The starting design was a 68-residue helical minibinder set against a DUF3298 domain-containing protein from Desulfovibrionaceae.

Target sequence: MLAPEKDAVVSYALASKKNLEIALNVIESRNQILVSIYNSFGQKLKSAFFNSLEDSSMWTYKNTYADEGIVSYAGIAFQKQAWANKDIWLNLEAQSGGVRDFIIGLSKDKDIEGIVNNSVVDELNKEFGPGSQSKYWVWFQRVKQFSFWDDKKVLLALKYDDEPVCYFSDLFSRINKILMPAIDDYCA

Starting binder: MARDYSPEDRLFHAKSSLAFVQQHRGEFTPEQLALFRADFRAEFEVIKGDPEVAARWRALFGEELARR

All structures were modeled, and every effect on binding is a prediction drawn from them.

The binder met the target with its N-terminal loop and first two helices. In the loop, A2, R3 and Y5 made polar contacts with the target's E68, E93, S107 and W137. Helix 1 ran past the target's Y136, F140 and R142, and the binder's F28, between the helices, rested against target F148. Helix 2 spanned the target's F148, its S96 to D101 loop and its Y73. Each design was made from the running best and compared with it.

## Design 1: R10→Y and S16→W

In helix 1, R10 lay against the target's Y73, and S16 was hydrogen-bonded to the target's R142. With tyrosine and tryptophan in their places, predicted affinity fell sharply, and the starting design remained the running best. No reliable bound arrangement emerged. Tryptophan may have been too bulky for a site that had held serine, but the two mutations could not be judged separately.

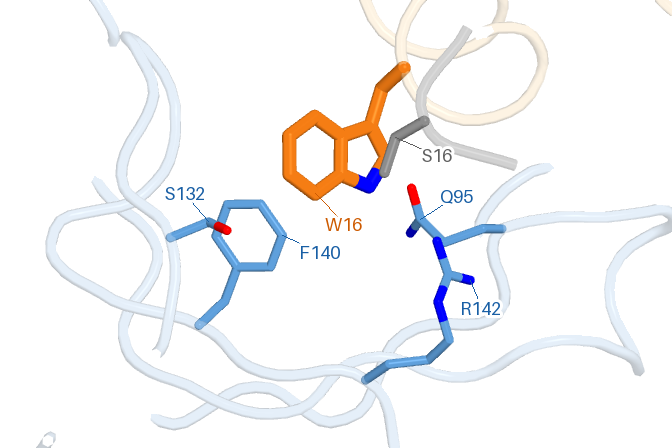
S16→W beside target Q95, S132, F140 and R142, with the old side chain gray, the new one orange and target residues blue. In every panel, a dashed line is a polar contact in that particular model; some don't hold up in repeat predictions, and the text doesn't count them.

## Design 2: D4→N

D4, in the N-terminal loop, only grazed the target's Y136. Replacing its carboxylate with a neutral amide raised predicted affinity, and this design became the running best. N4 grazed Y136 just as the aspartate had, so the contacts did not explain the gain. Removing a negative charge may have helped indirectly.

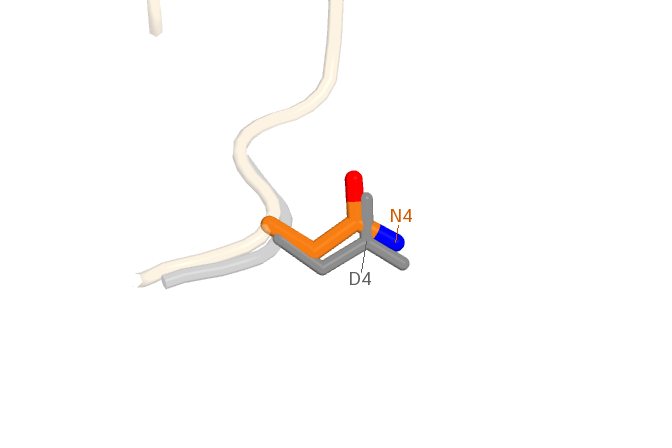
D4→N, with no target residue near enough to be drawn.

## Design 3: E43→Y

E43, in helix 2, lay against the target's Y73 and formed a hydrogen bond with it. Predicted affinity fell steeply with tyrosine here, and the mutation was dropped. Y43 merely brushed target S72 and Y73. Elsewhere, the binder lost the bond from A2 to target E68 and the salt bridge from D9 to target K135. The ring apparently could not replace the flexible carboxylate as a partner for Y73.

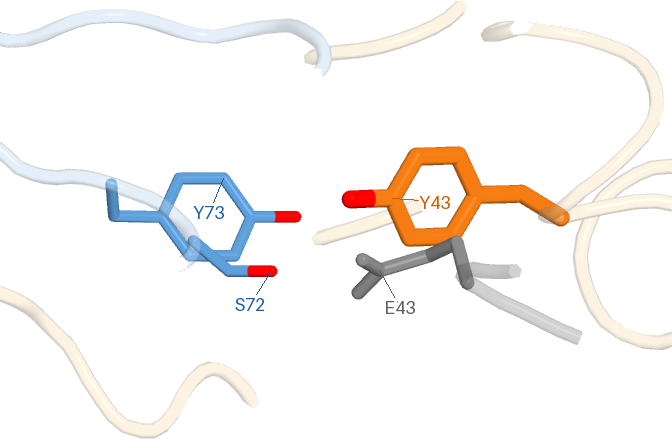
E43→Y beside target S72 and Y73.

## Design 4: A2→D

The backbone of the binder's A2 was hydrogen-bonded to the target's E68. Aspartate at this position lowered predicted affinity and was not kept. D2 placed a negative charge near E68, the backbone bond disappeared, and the binder's M1 moved from E68 to target K62, A77 and N91. Repulsion between the carboxylates probably displaced the N-terminus.

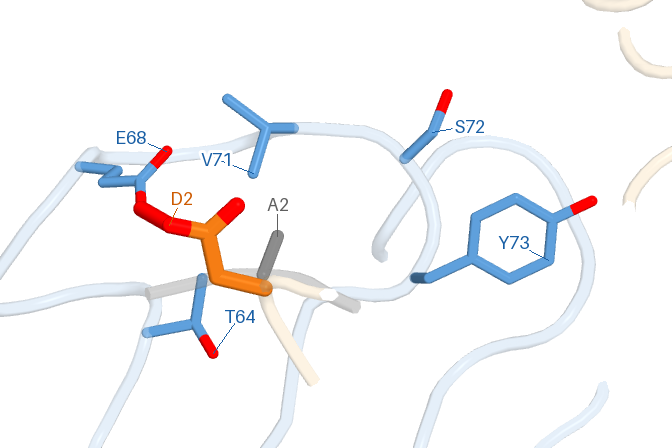
A2→D among target T64, E68, V71, S72 and Y73.

## Design 5: A2→R and E43→Y

These mutations altered A2, with its backbone bond to target E68, and E43, the partner of target Y73. The result was a large fall in predicted affinity, leaving design 2 as the running best. R2 formed a salt bridge with E68 and lay along target T64, V71 and Y73. Y43 bonded to target S72, while the binder's R10 left Y73. Since E43→Y alone had produced a large fall, it was the likelier cause, and the new salt bridge did not rescue the design.

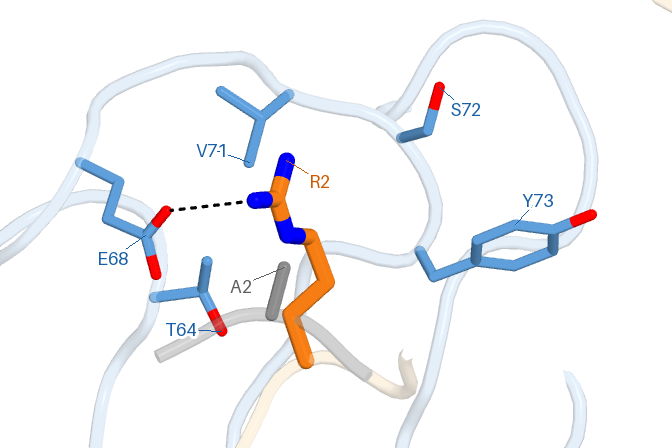
A2→R among target T64, E68, V71, S72 and Y73.

## Design 6: Q32→E and L35→R

In helix 2, Q32 made only glancing contact with target F148 and D151, while L35 rested on target R100. Predicted affinity fell when both were replaced, and the pair was set aside. E32 settled against F148, but R35 only skimmed F148 and D151, leaving the leucine's contact with R100 unreplaced. A glutamate near the acidic D151 may also have been unfavorable.

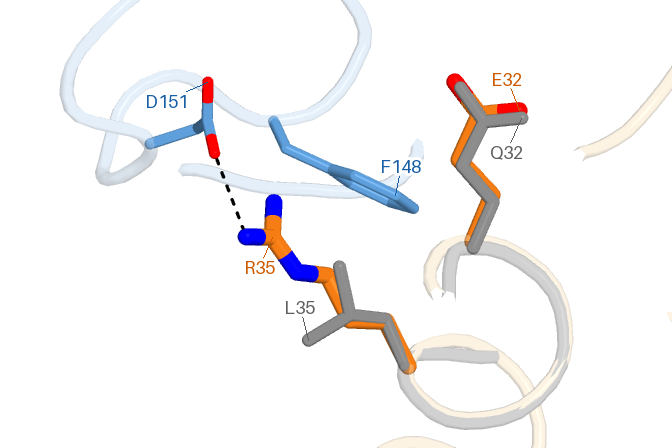
Q32→E and L35→R near target F148 and D151, with the old binder overlaid on the new pose.

## Design 7: F20→M and E43→R

The binder's F20, in helix 1, covered target D101 and R142, and its E43 bonded to target Y73. Together the mutations sharply lowered predicted affinity, and neither was retained. M20 kept only the R142 contact, and R43 bonded to the backbone of target Q95 in place of Y73. The polar links from binder A2 and D9 seen to break in design 3 broke again. That resemblance suggested a cost at position 43, although losing the ring at position 20 could have contributed.

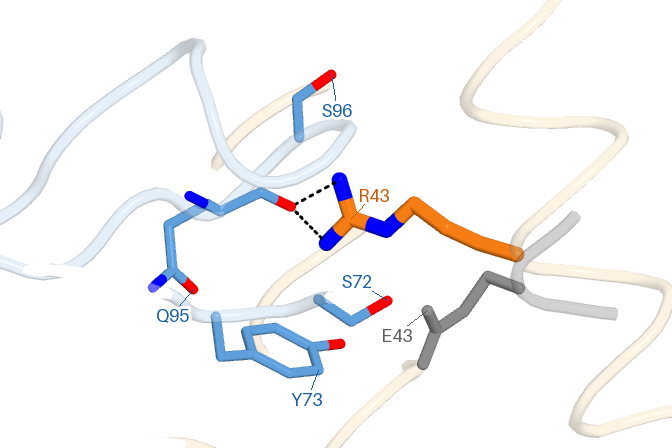
E43→R near target S72, Y73, Q95 and S96.

## Design 8: D39→L

D39, in helix 2, nestled against a target loop, hydrogen-bonding to S96 and the backbone of G97 and forming a salt bridge with R100. Leucine brought a steep fall in predicted affinity and was discarded. The binder could no longer be placed with confidence. Leucine resembles aspartate in shape but has neither charge nor side-chain hydrogen-bond acceptors, so the polar interactions were probably what mattered.

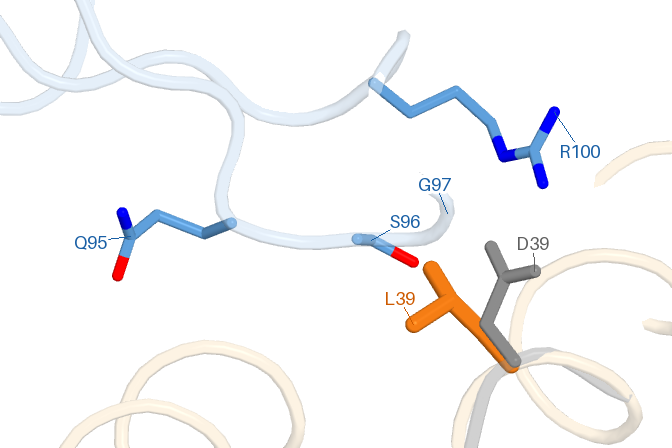
D39→L near target Q95, S96, G97 and R100, with the variant overlaid on the earlier design's pose.

## Design 9: F12→R and G49→D

F12, in helix 1, leaned on the target's S134, whereas G49, in a binder loop, had no lasting target contact. Predicted affinity fell, and the running best stood. R12 brought a positive charge close to target K135, and the binder's D9 lay less closely against that lysine. D49 remained off the interface. Repulsion at position 12 was the more direct explanation, though replacing a loop glycine can also strain a fold.

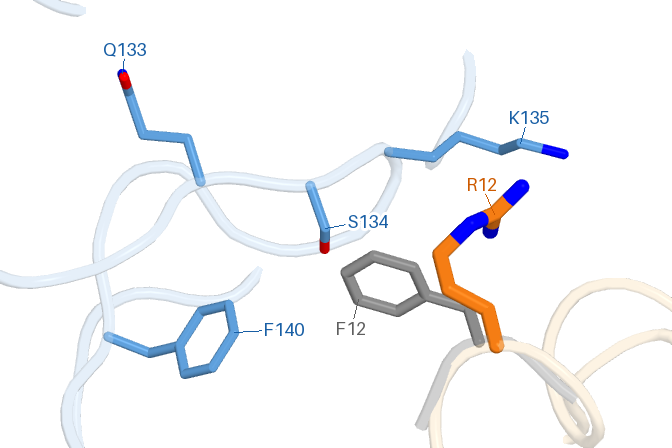
F12→R near target Q133, S134, K135 and F140.

## Design 10: Q32→L

The binder's Q32 lay at the fringe of target F148 and D151. Leucine left predicted affinity essentially unchanged, so glutamine stayed. L32 made fuller contact with F148, while the binder's M1 lost touch with target E68. Added hydrophobic contact at this edge seemed to offer no net benefit.

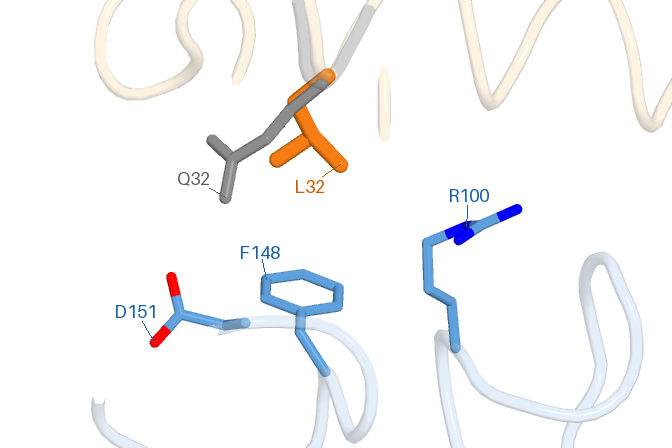
Q32→L near target R100, F148 and D151.

## Design 11: Q32→I and D39→Y

This design replaced the lightly engaged Q32 along with D39, the partner of target S96, G97 and R100. Predicted affinity dropped a long way, and design 2 remained the running best. Modeling gave no dependable placement of the binder. Because position 32 had tolerated leucine and position 39 had not, suspicion fell mainly on Y39, which was bulky and lacked the charge to pair with R100.

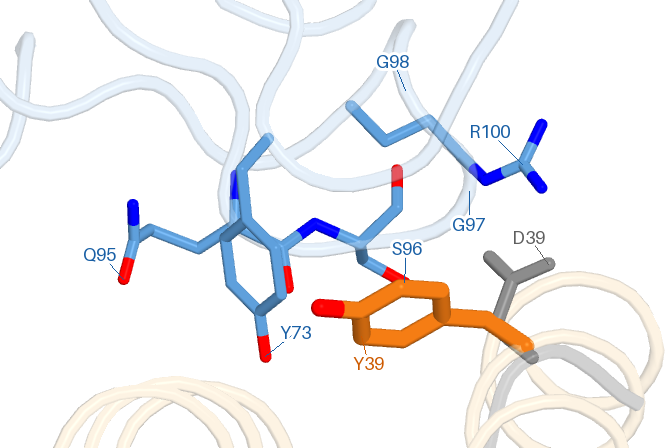
D39→Y near target Y73, Q95, S96, G97, G98 and R100, with the variant overlaid on the earlier design's pose.

## Design 12: S16→D and L35→R

The binder's S16 was hydrogen-bonded to target R142, and its L35 lay against target R100. Predicted affinity rose, and both mutations entered the running best. D16 formed a salt bridge with R142, bonded to target S132 and touched target F140. R35 lay against target R100 and F148 and formed a salt bridge with target D150, despite the like charge of R100 nearby.

Each new side chain had found an opposite charge, a plausible source of the gain. Neither was tested alone, however, and R35 had made no such bridge in design 6, so its value may have depended on its neighbors.

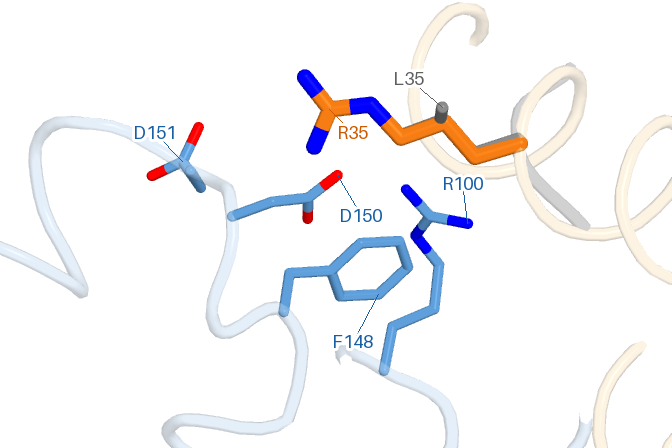
L35→R near target R100, F148, D150 and D151, with the old binder overlaid on the new pose.

## Design 13: F20→Q

In the running best, F20 lay across the target's R142 and K144. With glutamine there, predicted affinity fell, and phenylalanine was kept. Q20 reached only R142, and the binder's H13 and D16 lost their hydrogen bonds to target S134 and S132. An aromatic face suits the long, positively charged side chains of arginine and lysine, and it may also have steadied helix 1.

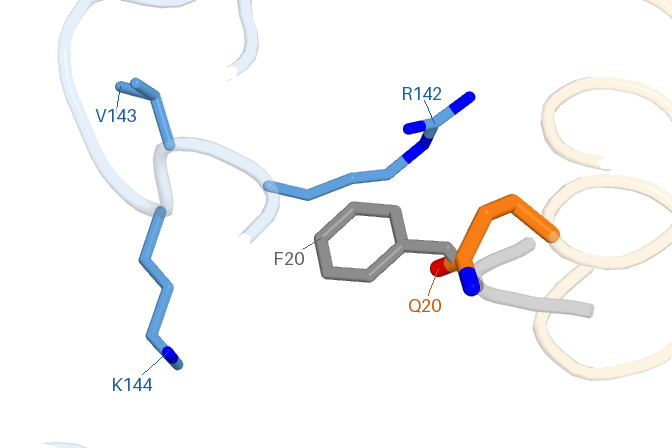
F20→Q near target R142, V143 and K144.

## Design 14: Y5→L and F28→M

The binder's Y5 sat against target Y73 and Y136 while hydrogen-bonding to E93 and W137, and its F28 rested on target F148. Exchanging both rings for aliphatic side chains greatly lowered predicted affinity, so design 12 remained the running best. No convincing complex was obtained. Leucine could not reproduce the tyrosine's hydrogen bonds, a likely cost, but the share due to F28→M was unknown.

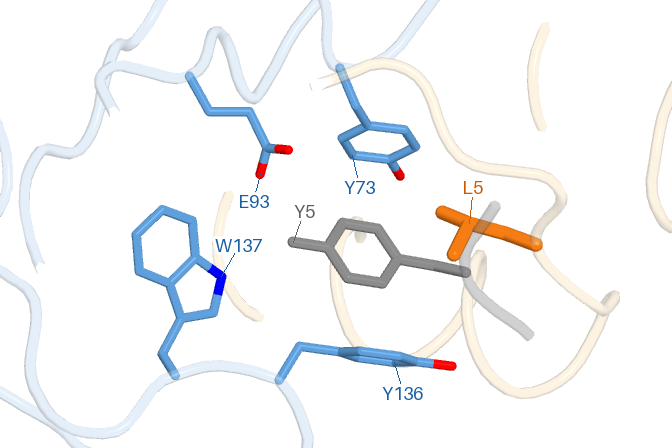
Y5→L near target Y73, E93, Y136 and W137, with the old and new side chains shown.

## Design 15: F36→M and A42→R

In helix 2, F36 contacted target D101 and F148, while A42 had no persistent partner on the target. A rise in predicted affinity made this the running best, with both mutations carried forward. M36 kept the same partners, and R42 made no steady contact. Elsewhere, binder S17 gained a hydrogen bond to target R142, and binder R35 shifted from F148 toward D150. Flexible methionine may have let the helices settle, but the contacts did not show which mutation helped.

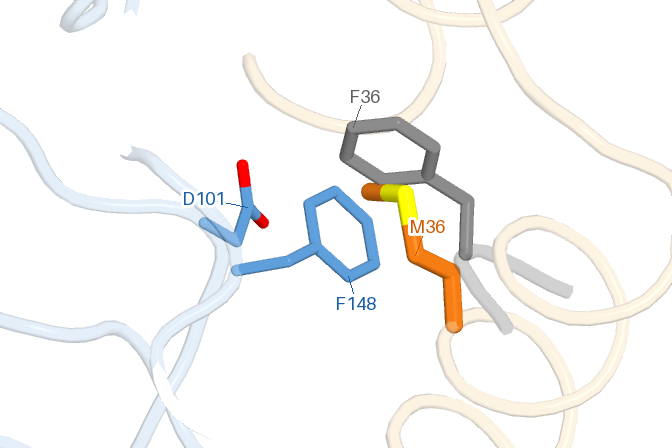
F36→M beside target D101 and F148.

## Design 16: A38→E and E43→Y

In helix 2, A38 had no stable target contact, while E43 bonded to target Y73 and touched S96. Predicted affinity fell heavily, and the running best was unchanged. Neither E38 nor Y43 engaged the target steadily, and the binder's D39 shifted from R100 toward S96. As in design 3, losing the bond to Y73 was the probable cause.

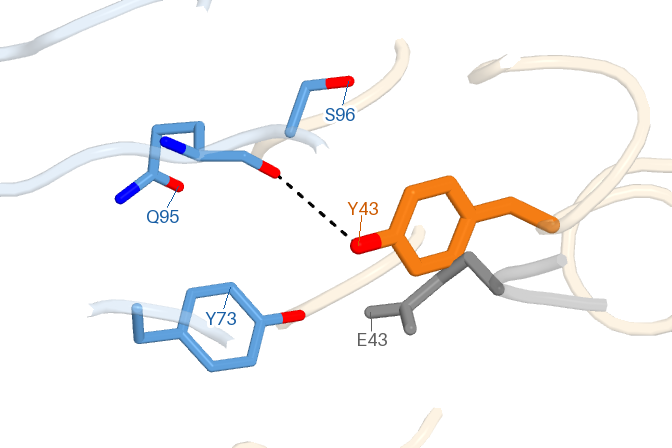
E43→Y near target Y73, Q95 and S96.

## The final design and the target's preferences

Design 15 was the best overall, with a confidently modeled interface and predicted affinity far above that of the start. It carried D4→N, S16→D, L35→R, F36→M and A42→R.

Final binder: MARNYSPEDRLFHAKDSLAFVQQHRGEFTPEQLARMRADFRREFEVIKGDPEVAARWRALFGEELARR

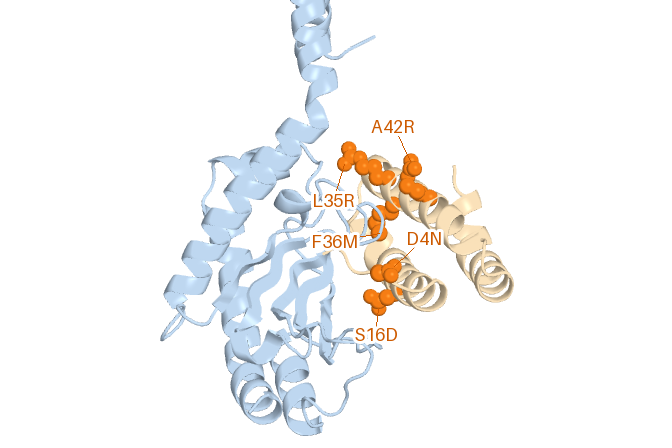
The final complex, with the target pale blue, the binder pale orange and side chains that differ from the start shown as orange spheres.

The predictions favored acidic side chains at binder positions 39 and 43, aspartate for the target's G97 and R100 and glutamate for its Y73. Every design that replaced either fared much worse. They also favored aspartate at 16, facing target R142, together with arginine at 35, which in the final model bridged target D150 and D151.

An aromatic ring was preferred at binder position 20, over target R142. Tyrosine at 5 and phenylalanine at 12 and 28 also appeared worth keeping, on the weaker evidence of paired mutations. Methionine at 36 suited target D101 and F148 when accompanied by arginine at 42, and asparagine was preferred to aspartate at 4.

The predictions argued against an acid at binder position 2, beside target E68, and probably against a positive charge at 12, beside target K135. Extra hydrophobic contact at 32 brought no advantage. Above all, they favored preserving the polar contacts of helix 2 over replacing them with hydrophobic or aromatic side chains.